Client: The target is a WYL domain-containing protein from Bacillales: MKPYELHNMIIDDDFDGEEYVTADFTHENQIYSITFRKADLEIINTWIFQGDGTSLPANLPDYIIESIREDVKMSI

The starting nanobody is: QLQLVESGGGLVQAGGSMRLSCAASGSITNYWMGWHRQAPGKQRELVAAIVNDGTLYDDSVKGRFTISRDNTKNTVYLQMNSLKVEDTAVYYCARLGFGTHPETYWGQGTQVTVSS

Here is the predicted structure of the unmutated complex.
Amino acid sequence: MKPYELHNMIIDDDFDGEEYVTADFTHENQIYSITFRKADLEIINTWIFQGDGTSLPANLPDYIIESIREDVKMSI
Amino acid sequence: QLQLVESGGGLVQAGGSMRLSCAASGSITNYWMGWHRQAPGKQRELVAAIVNDGTLYDDSVKGRFTISRDNTKNTVYLQMNSLKVEDTAVYYCARLGFGTHPETYWGQGTQVTVSS
Repeated sequence: MKPYELHNMIIDDDFDGEEYVTADFTHENQIYSITFRKADLEIINTWIFQGDGTSLPANLPDYIIESIREDVKMSI
Repeated sequence: QLQLVESGGGLVQAGGSMRLSCAASGSITNYWMGWHRQAPGKQRELVAAIVNDGTLYDDSVKGRFTISRDNTKNTVYLQMNSLKVEDTAVYYCARLGFGTHPETYWGQGTQVTVSS
């Protein structure tokens, strides 16, 4: 059983013409989002949702980040 | 310019049930949608959230509230059962901002009042 549940994956091409993949998941009853650059899967941003409707930079264990990166890689 | 319109709020006796609806003016597919509430003098708090088939609930409502969605109607629902006086608040529907979509869109809110 994975320690997270992947719920959503969105690919966007932004103003600079580069594509990004944003993966949303839950972990320990919290909502997280990681954005990767699609070309090399480098992390652009990691966010945790706050109950007041705002988001803050997130700290996630490396093993979770790497597992998400592999899930994203296999889906694109 | 996404618009979110809540409905279904009102007065209900403790122990009763109520269903809130949130109609969106655009697609909600692949977006986190949430119900939040704000009681007088308190900060707004997340009650329940949904994206696709994934759900998350605040511990205070788990087992009593159910969030659901109908993507063909761009509508999100909150079924509230076993209501308590403590559930009294203005309830807001939101499309949550994350990643490349950083802006959270809020509805105007609907009042839920639970009488003892």

Consultant: All structures and effects here are computed predictions about the binding interface, not measurements.

Client: Numbering each chain sequentially, binder Thr104 in CDR3 hydrogen-bonds to the backbone of target Gly53. Does T104I weaken or strengthen the association?

Consultant: Neither, by prediction, so the starting design remains our template. Ile104 trades that bond for contact with target Phe49, perhaps an even exchange.

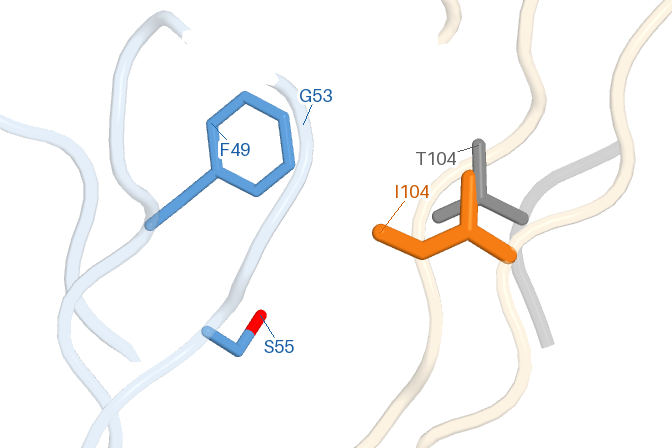
T104I near target Phe49 and Gly53, with the old side chain gray, the new one orange and target residues blue. Only one of the repeated predictions is pictured each time, with dashes for its possible hydrogen bonds; the description keeps to bonds found in a majority of the models.

Client: In CDR1, the backbone of Asn30 bonds to target Asn8. How's binding affected by N30T?

Consultant: It isn't, really, in the model. Thr30 keeps the bond, presumably because either residue supplies the same backbone.

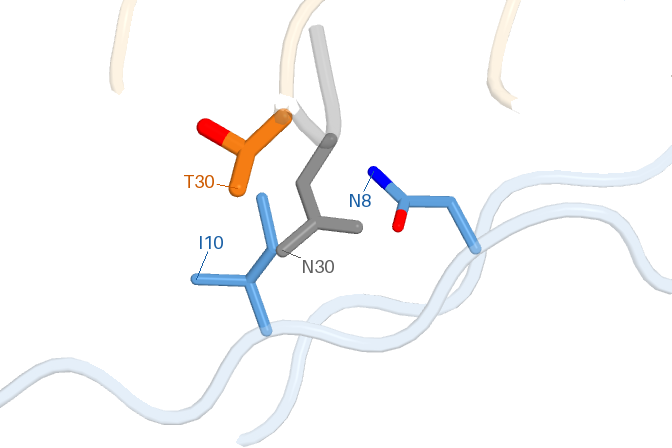
N30T beside target Asn8 and Ile10.

Client: CDR3's Phe98 rests against target Ile31, Ser33 and Phe49. After F98I, how well does this binder bind?

Consultant: Far better, the prediction says, and this mutant becomes the template. Ile98 keeps those partners and adds target Tyr32, Trp47 and Ile48. Its compact, branched shape probably nestles against these strands more closely than a flat ring can.

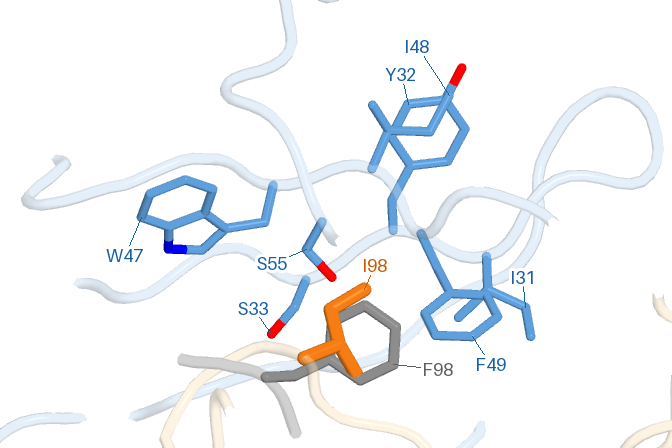
F98I among target Ile31, Tyr32, Ser33, Trp47, Ile48 and Phe49.

Client: Leu96, also in CDR3, touches target Phe49. Does L96W weaken or strengthen binding?

Consultant: It's predicted to weaken it greatly. Trp96 reaches target Ile31 as well as Phe49, but binder His36 loses Phe49, and binder Trp32 and Leu56 lose target Thr26. The bulky ring may push its neighbors out of place.

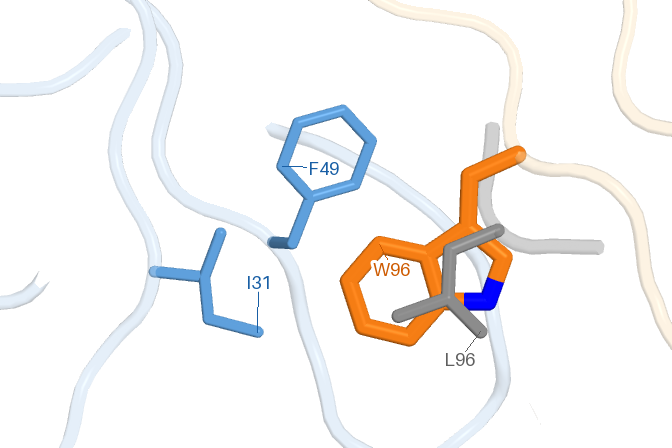
L96W with target Ile31 and Phe49.

Client: CDR3's Gly99 only grazes target Thr22, Ser33 and Trp47. How does G99R affect binding?

Consultant: Negatively, in the model. Arg99 meets target Thr35, but hydrogen bonds from binder Trp32 to target Asp24 and binder Gly97 to target Ser55 disappear. The loop may need glycine's small size or flexibility.

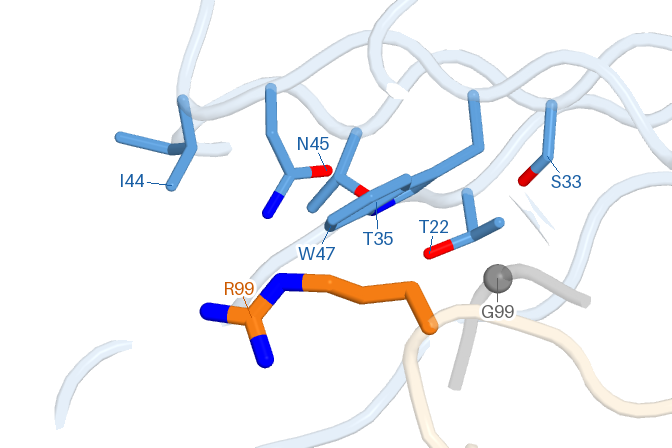
G99R near target Thr22, Ser33, Thr35 and Trp47.

Client: Binder Ile98 spans the target strands carrying Ser33 and Phe49. How well does the I98L mutant bind?

Consultant: Less well than the template, by prediction. Leu98 retains only Ser33 and Phe49. Leucine matches isoleucine in size, so branching next to the backbone is probably what fits here.

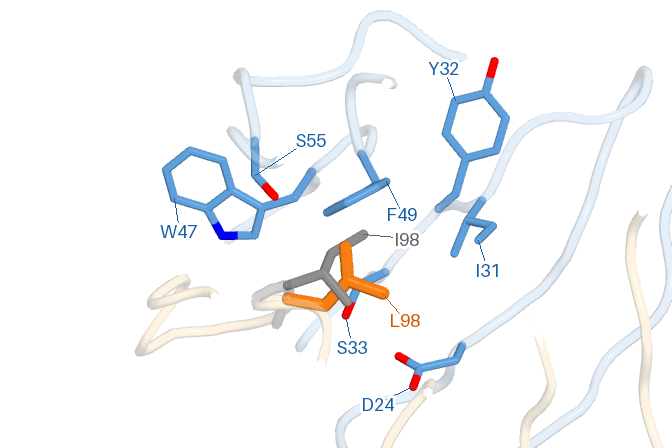
I98L among target Ile31, Tyr32, Ser33, Trp47 and Phe49.

Client: CDR3's Thr100 lies against target Thr22. Does T100I loosen or tighten the association?

Consultant: It's expected to do neither. Ile100 keeps Thr22 and adds target Ile10, but the extra hydrophobic contact seems to matter little.

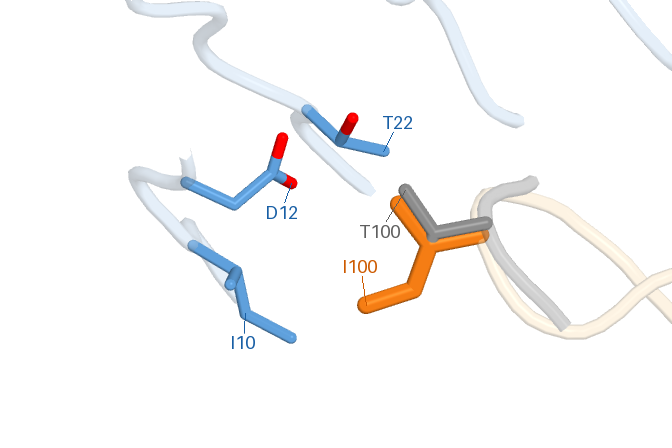
T100I beside target Ile10, Asp12 and Thr22.

Client: Back at binder Ile98, with its hold on target Ile31 to Ser33 and Trp47 to Phe49, how's binding affected by I98M?

Consultant: Negatively, as computed. Met98 touches only target Asp24 and Phe49, and binder Trp32 loses its bond to Asp24. A flexible, unbranched chain likely fills this spot less snugly.

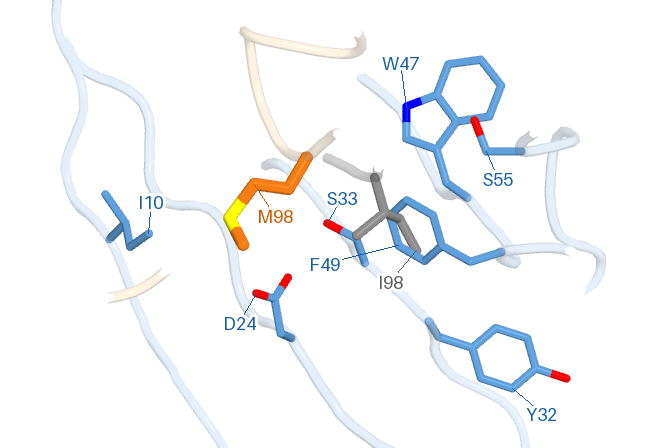
I98M with target Asp24, Ser33, Trp47 and Phe49.

Client: CDR1's Trp32 contacts target His7, Asp24, Thr26 and Ile31, and hydrogen-bonds to Asp24. After W32I, how well does the nanobody bind?

Consultant: Predicted binding is far worse. The model can't place Ile32 reliably, so its contacts are unknown. Losing both the broad ring and its hydrogen-bond donor is a plausible cause.

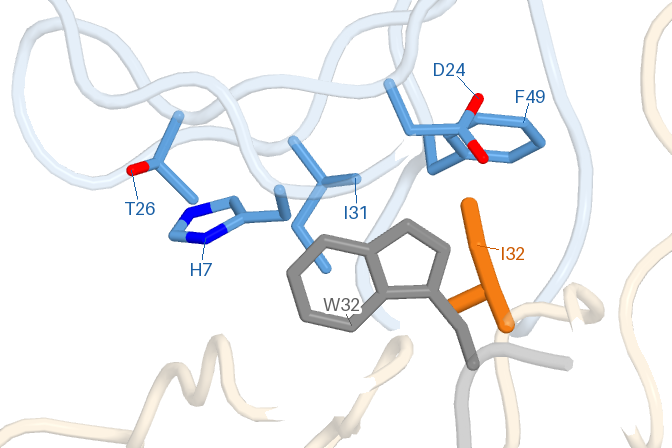
W32I near target His7, Asp24, Thr26 and Ile31.

Client: Does T100S, trimming the binder threonine that touches target Thr22, weaken or strengthen binding?

Consultant: Neither, in the model. Ser100 hydrogen-bonds to target Asp12 and Thr22. With polar and hydrophobic partners nearby, this position apparently accepts either chemistry.

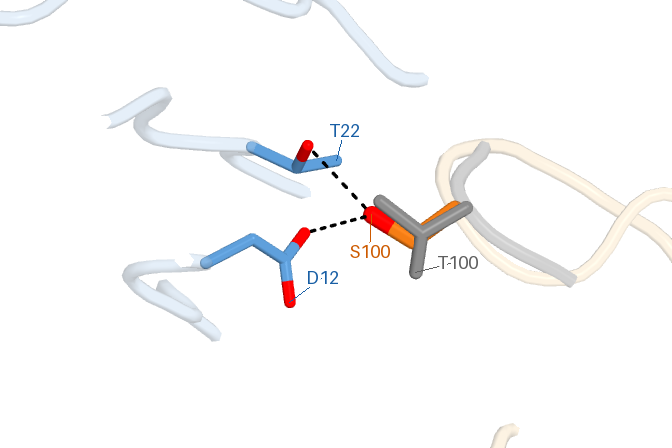
T100S beside target Asp12 and Thr22.

Client: Gly54 in CDR2 just brushes target His7. What does G54R do to binding?

Consultant: It's predicted to hurt it. Arg54 settles against His7, but binder Val51 and Asn52 lose their grip on target Asn8. Making room for arginine may displace the loop.

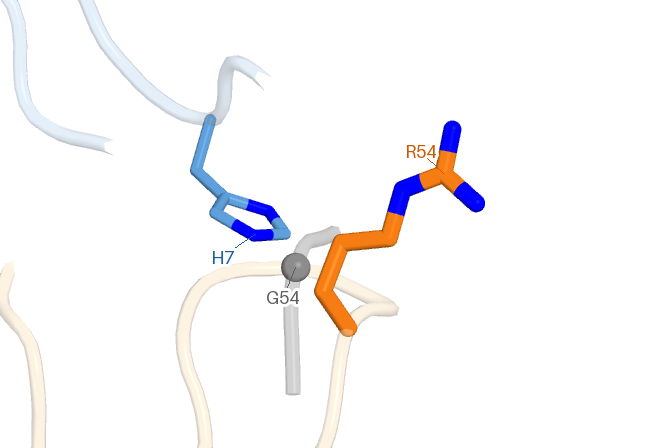
G54R next to target His7.

Client: CDR2's Leu56 leans on target Thr26, Asn29 and Gln30. After L56N, how good is binding?

Consultant: Probably about as good as before, going by the model. Asn56 touches target Thr26 and Ile31 and hydrogen-bonds to Asn29, which may offset the lost bond between binder Trp32 and target Asp24.

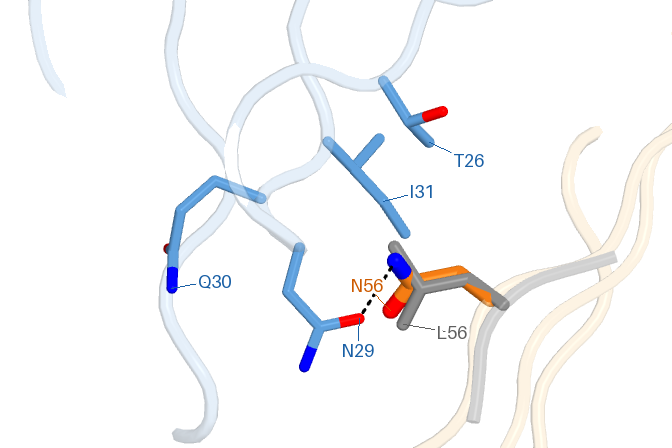
L56N among target Thr26, Asn29, Gln30 and Ile31.

Client: Binder Gly99 hardly reaches target Thr22, Ser33 and Trp47. Does G99L weaken or strengthen the association?

Consultant: Weakens it, by prediction. Leu99 finds target Thr35, Ile44 and Asn45, yet binder Trp32 and Asn52 lose their bonds to target Asp24 and Asn8. As with arginine, added bulk seems to disturb the wider fit.

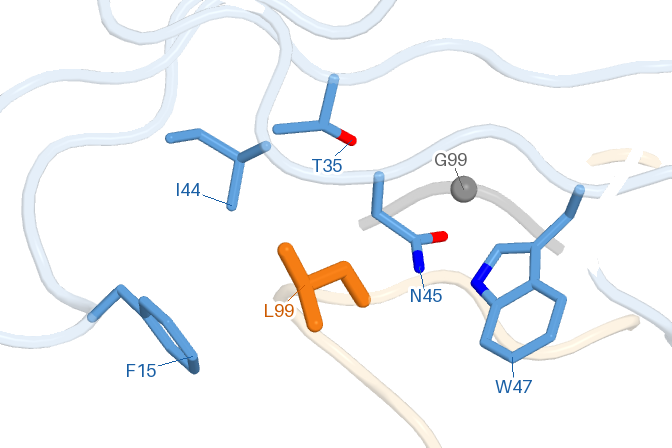
G99L near target Thr35, Ile44 and Asn45, with the old binder laid onto the new pose.

Client: Asn52 in CDR2 hydrogen-bonds to target Asn8. How's binding affected by N52H?

Consultant: Hardly at all, as modelled. His52 lies against Asn8 and still bonds to it, so another polar side chain can apparently do the job.

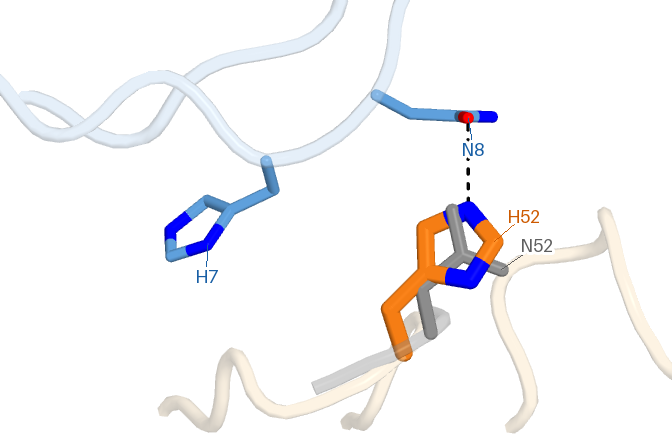
N52H beside target His7 and Asn8.

Client: W32Y puts a different ring where binder Trp32 meets target His7, Asp24, Thr26 and Ile31. How well does that mutant bind?

Consultant: Far less well, the prediction says, and Tyr32 has no dependable placement. Since isoleucine also fails, tryptophan's particular size and ring NH probably matter beyond being aromatic or hydrophobic.

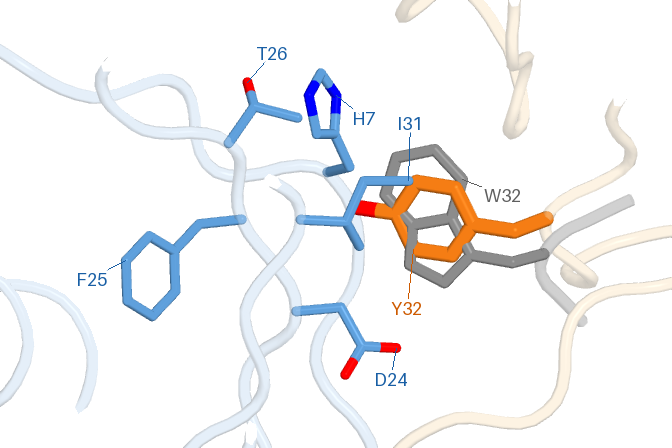
W32Y with target His7, Asp24, Thr26 and Ile31.

Client: CDR1's Tyr31 has no lasting contact with the target. Does Y31S weaken or strengthen binding?

Consultant: It's predicted to strengthen it, and this mutant becomes the template. Ser31 makes no consistent contact either, but binder Asn52 gains a bond to the backbone of target His7, and binder Thr100 reaches target Ile10. The benefit may be indirect, with the loops settling differently, though the contacts don't show how.

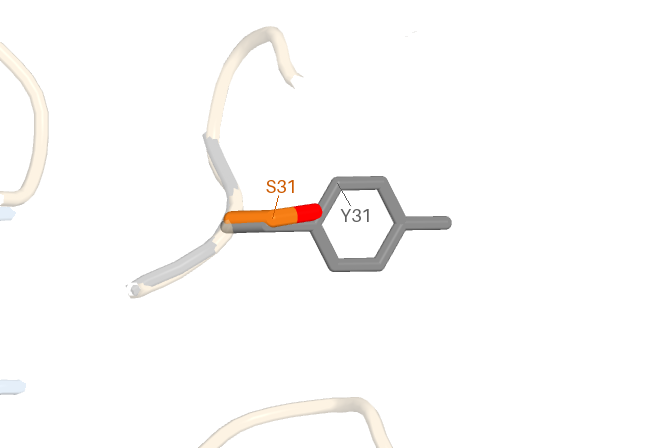
Y31S, with no target residue close enough to draw.

Client: Binder Leu56 still touches target Thr26, Asn29 and Gln30. How does L56T affect binding?

Consultant: Negatively, in the model. Thr56 contacts target Thr26 and Ile31, while backbone bonds from binder Asn30 to target Asn8 and binder Tyr57 to target Asn29 vanish. Unlike leucine or asparagine, threonine may be too short to engage Asn29.

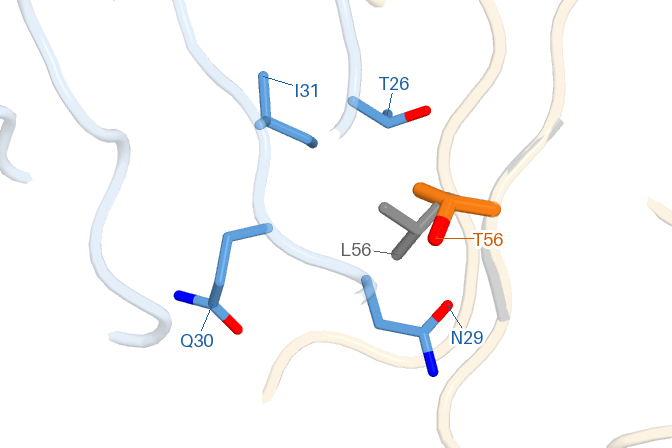
L56T among target Thr26, Asn29, Gln30 and Ile31.

Client: Binder Leu96 sits against target Phe49. After L96T, how well does the nanobody bind?

Consultant: It's expected to bind far less well. Thr96 still touches Phe49, but the binder shifts, its Trp32 losing target Thr26 and its His36 losing Phe49. Together with L96W, this suggests leucine's size and shape help seat the whole interface.

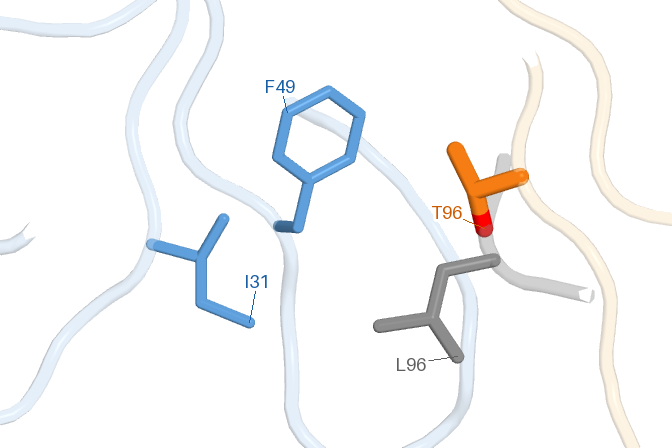
L96T with target Ile31 and Phe49.

Client: Which design comes out best overall?

Consultant: The one carrying only F98I and Y31S: QLQLVESGGGLVQAGGSMRLSCAASGSITNSWMGWHRQAPGKQRELVAAIVNDGTLYDDSVKGRFTISRDNTKNTVYLQMNSLKVEDTAVYYCARLGIGTHPETYWGQGTQVTVSS

It's predicted to bind far better than the start, with moderate confidence in the modelled interface.

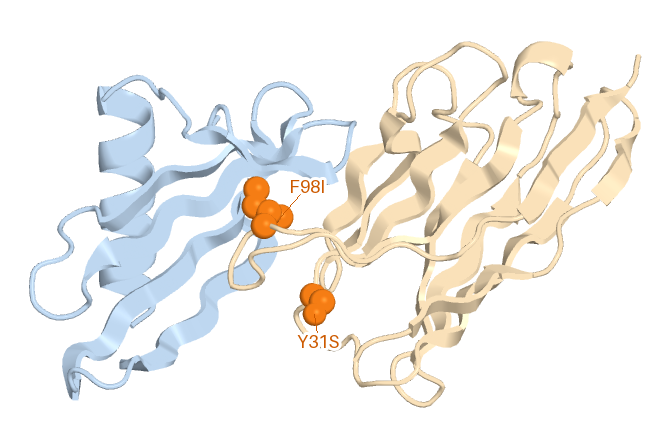
The final complex, with the target pale blue, the binder pale orange and the F98I and Y31S side chains as orange spheres.

Client: So what does this target want from a binder?

Consultant: The predictions favor closely fitting hydrophobic side chains on its strands. Binder Trp32 covers target His7, Thr26 and Ile31 while bonding to Asp24. Binder Ile98 spans the strands bearing target Ser33 and Phe49, and binder Leu96 meets Phe49 too.

Around that core, the binder has more freedom: asparagine or threonine at 30, asparagine or histidine at 52, leucine or asparagine at 56, threonine, serine or isoleucine at 100, and threonine or isoleucine at 104. Serine is preferred to tyrosine at 31.

The predictions argue against replacing Trp32, resizing Leu96, using phenylalanine, leucine or methionine at 98, putting threonine at 56, or adding large side chains at Gly54 and Gly99. A new local contact often comes at the cost of established ones elsewhere.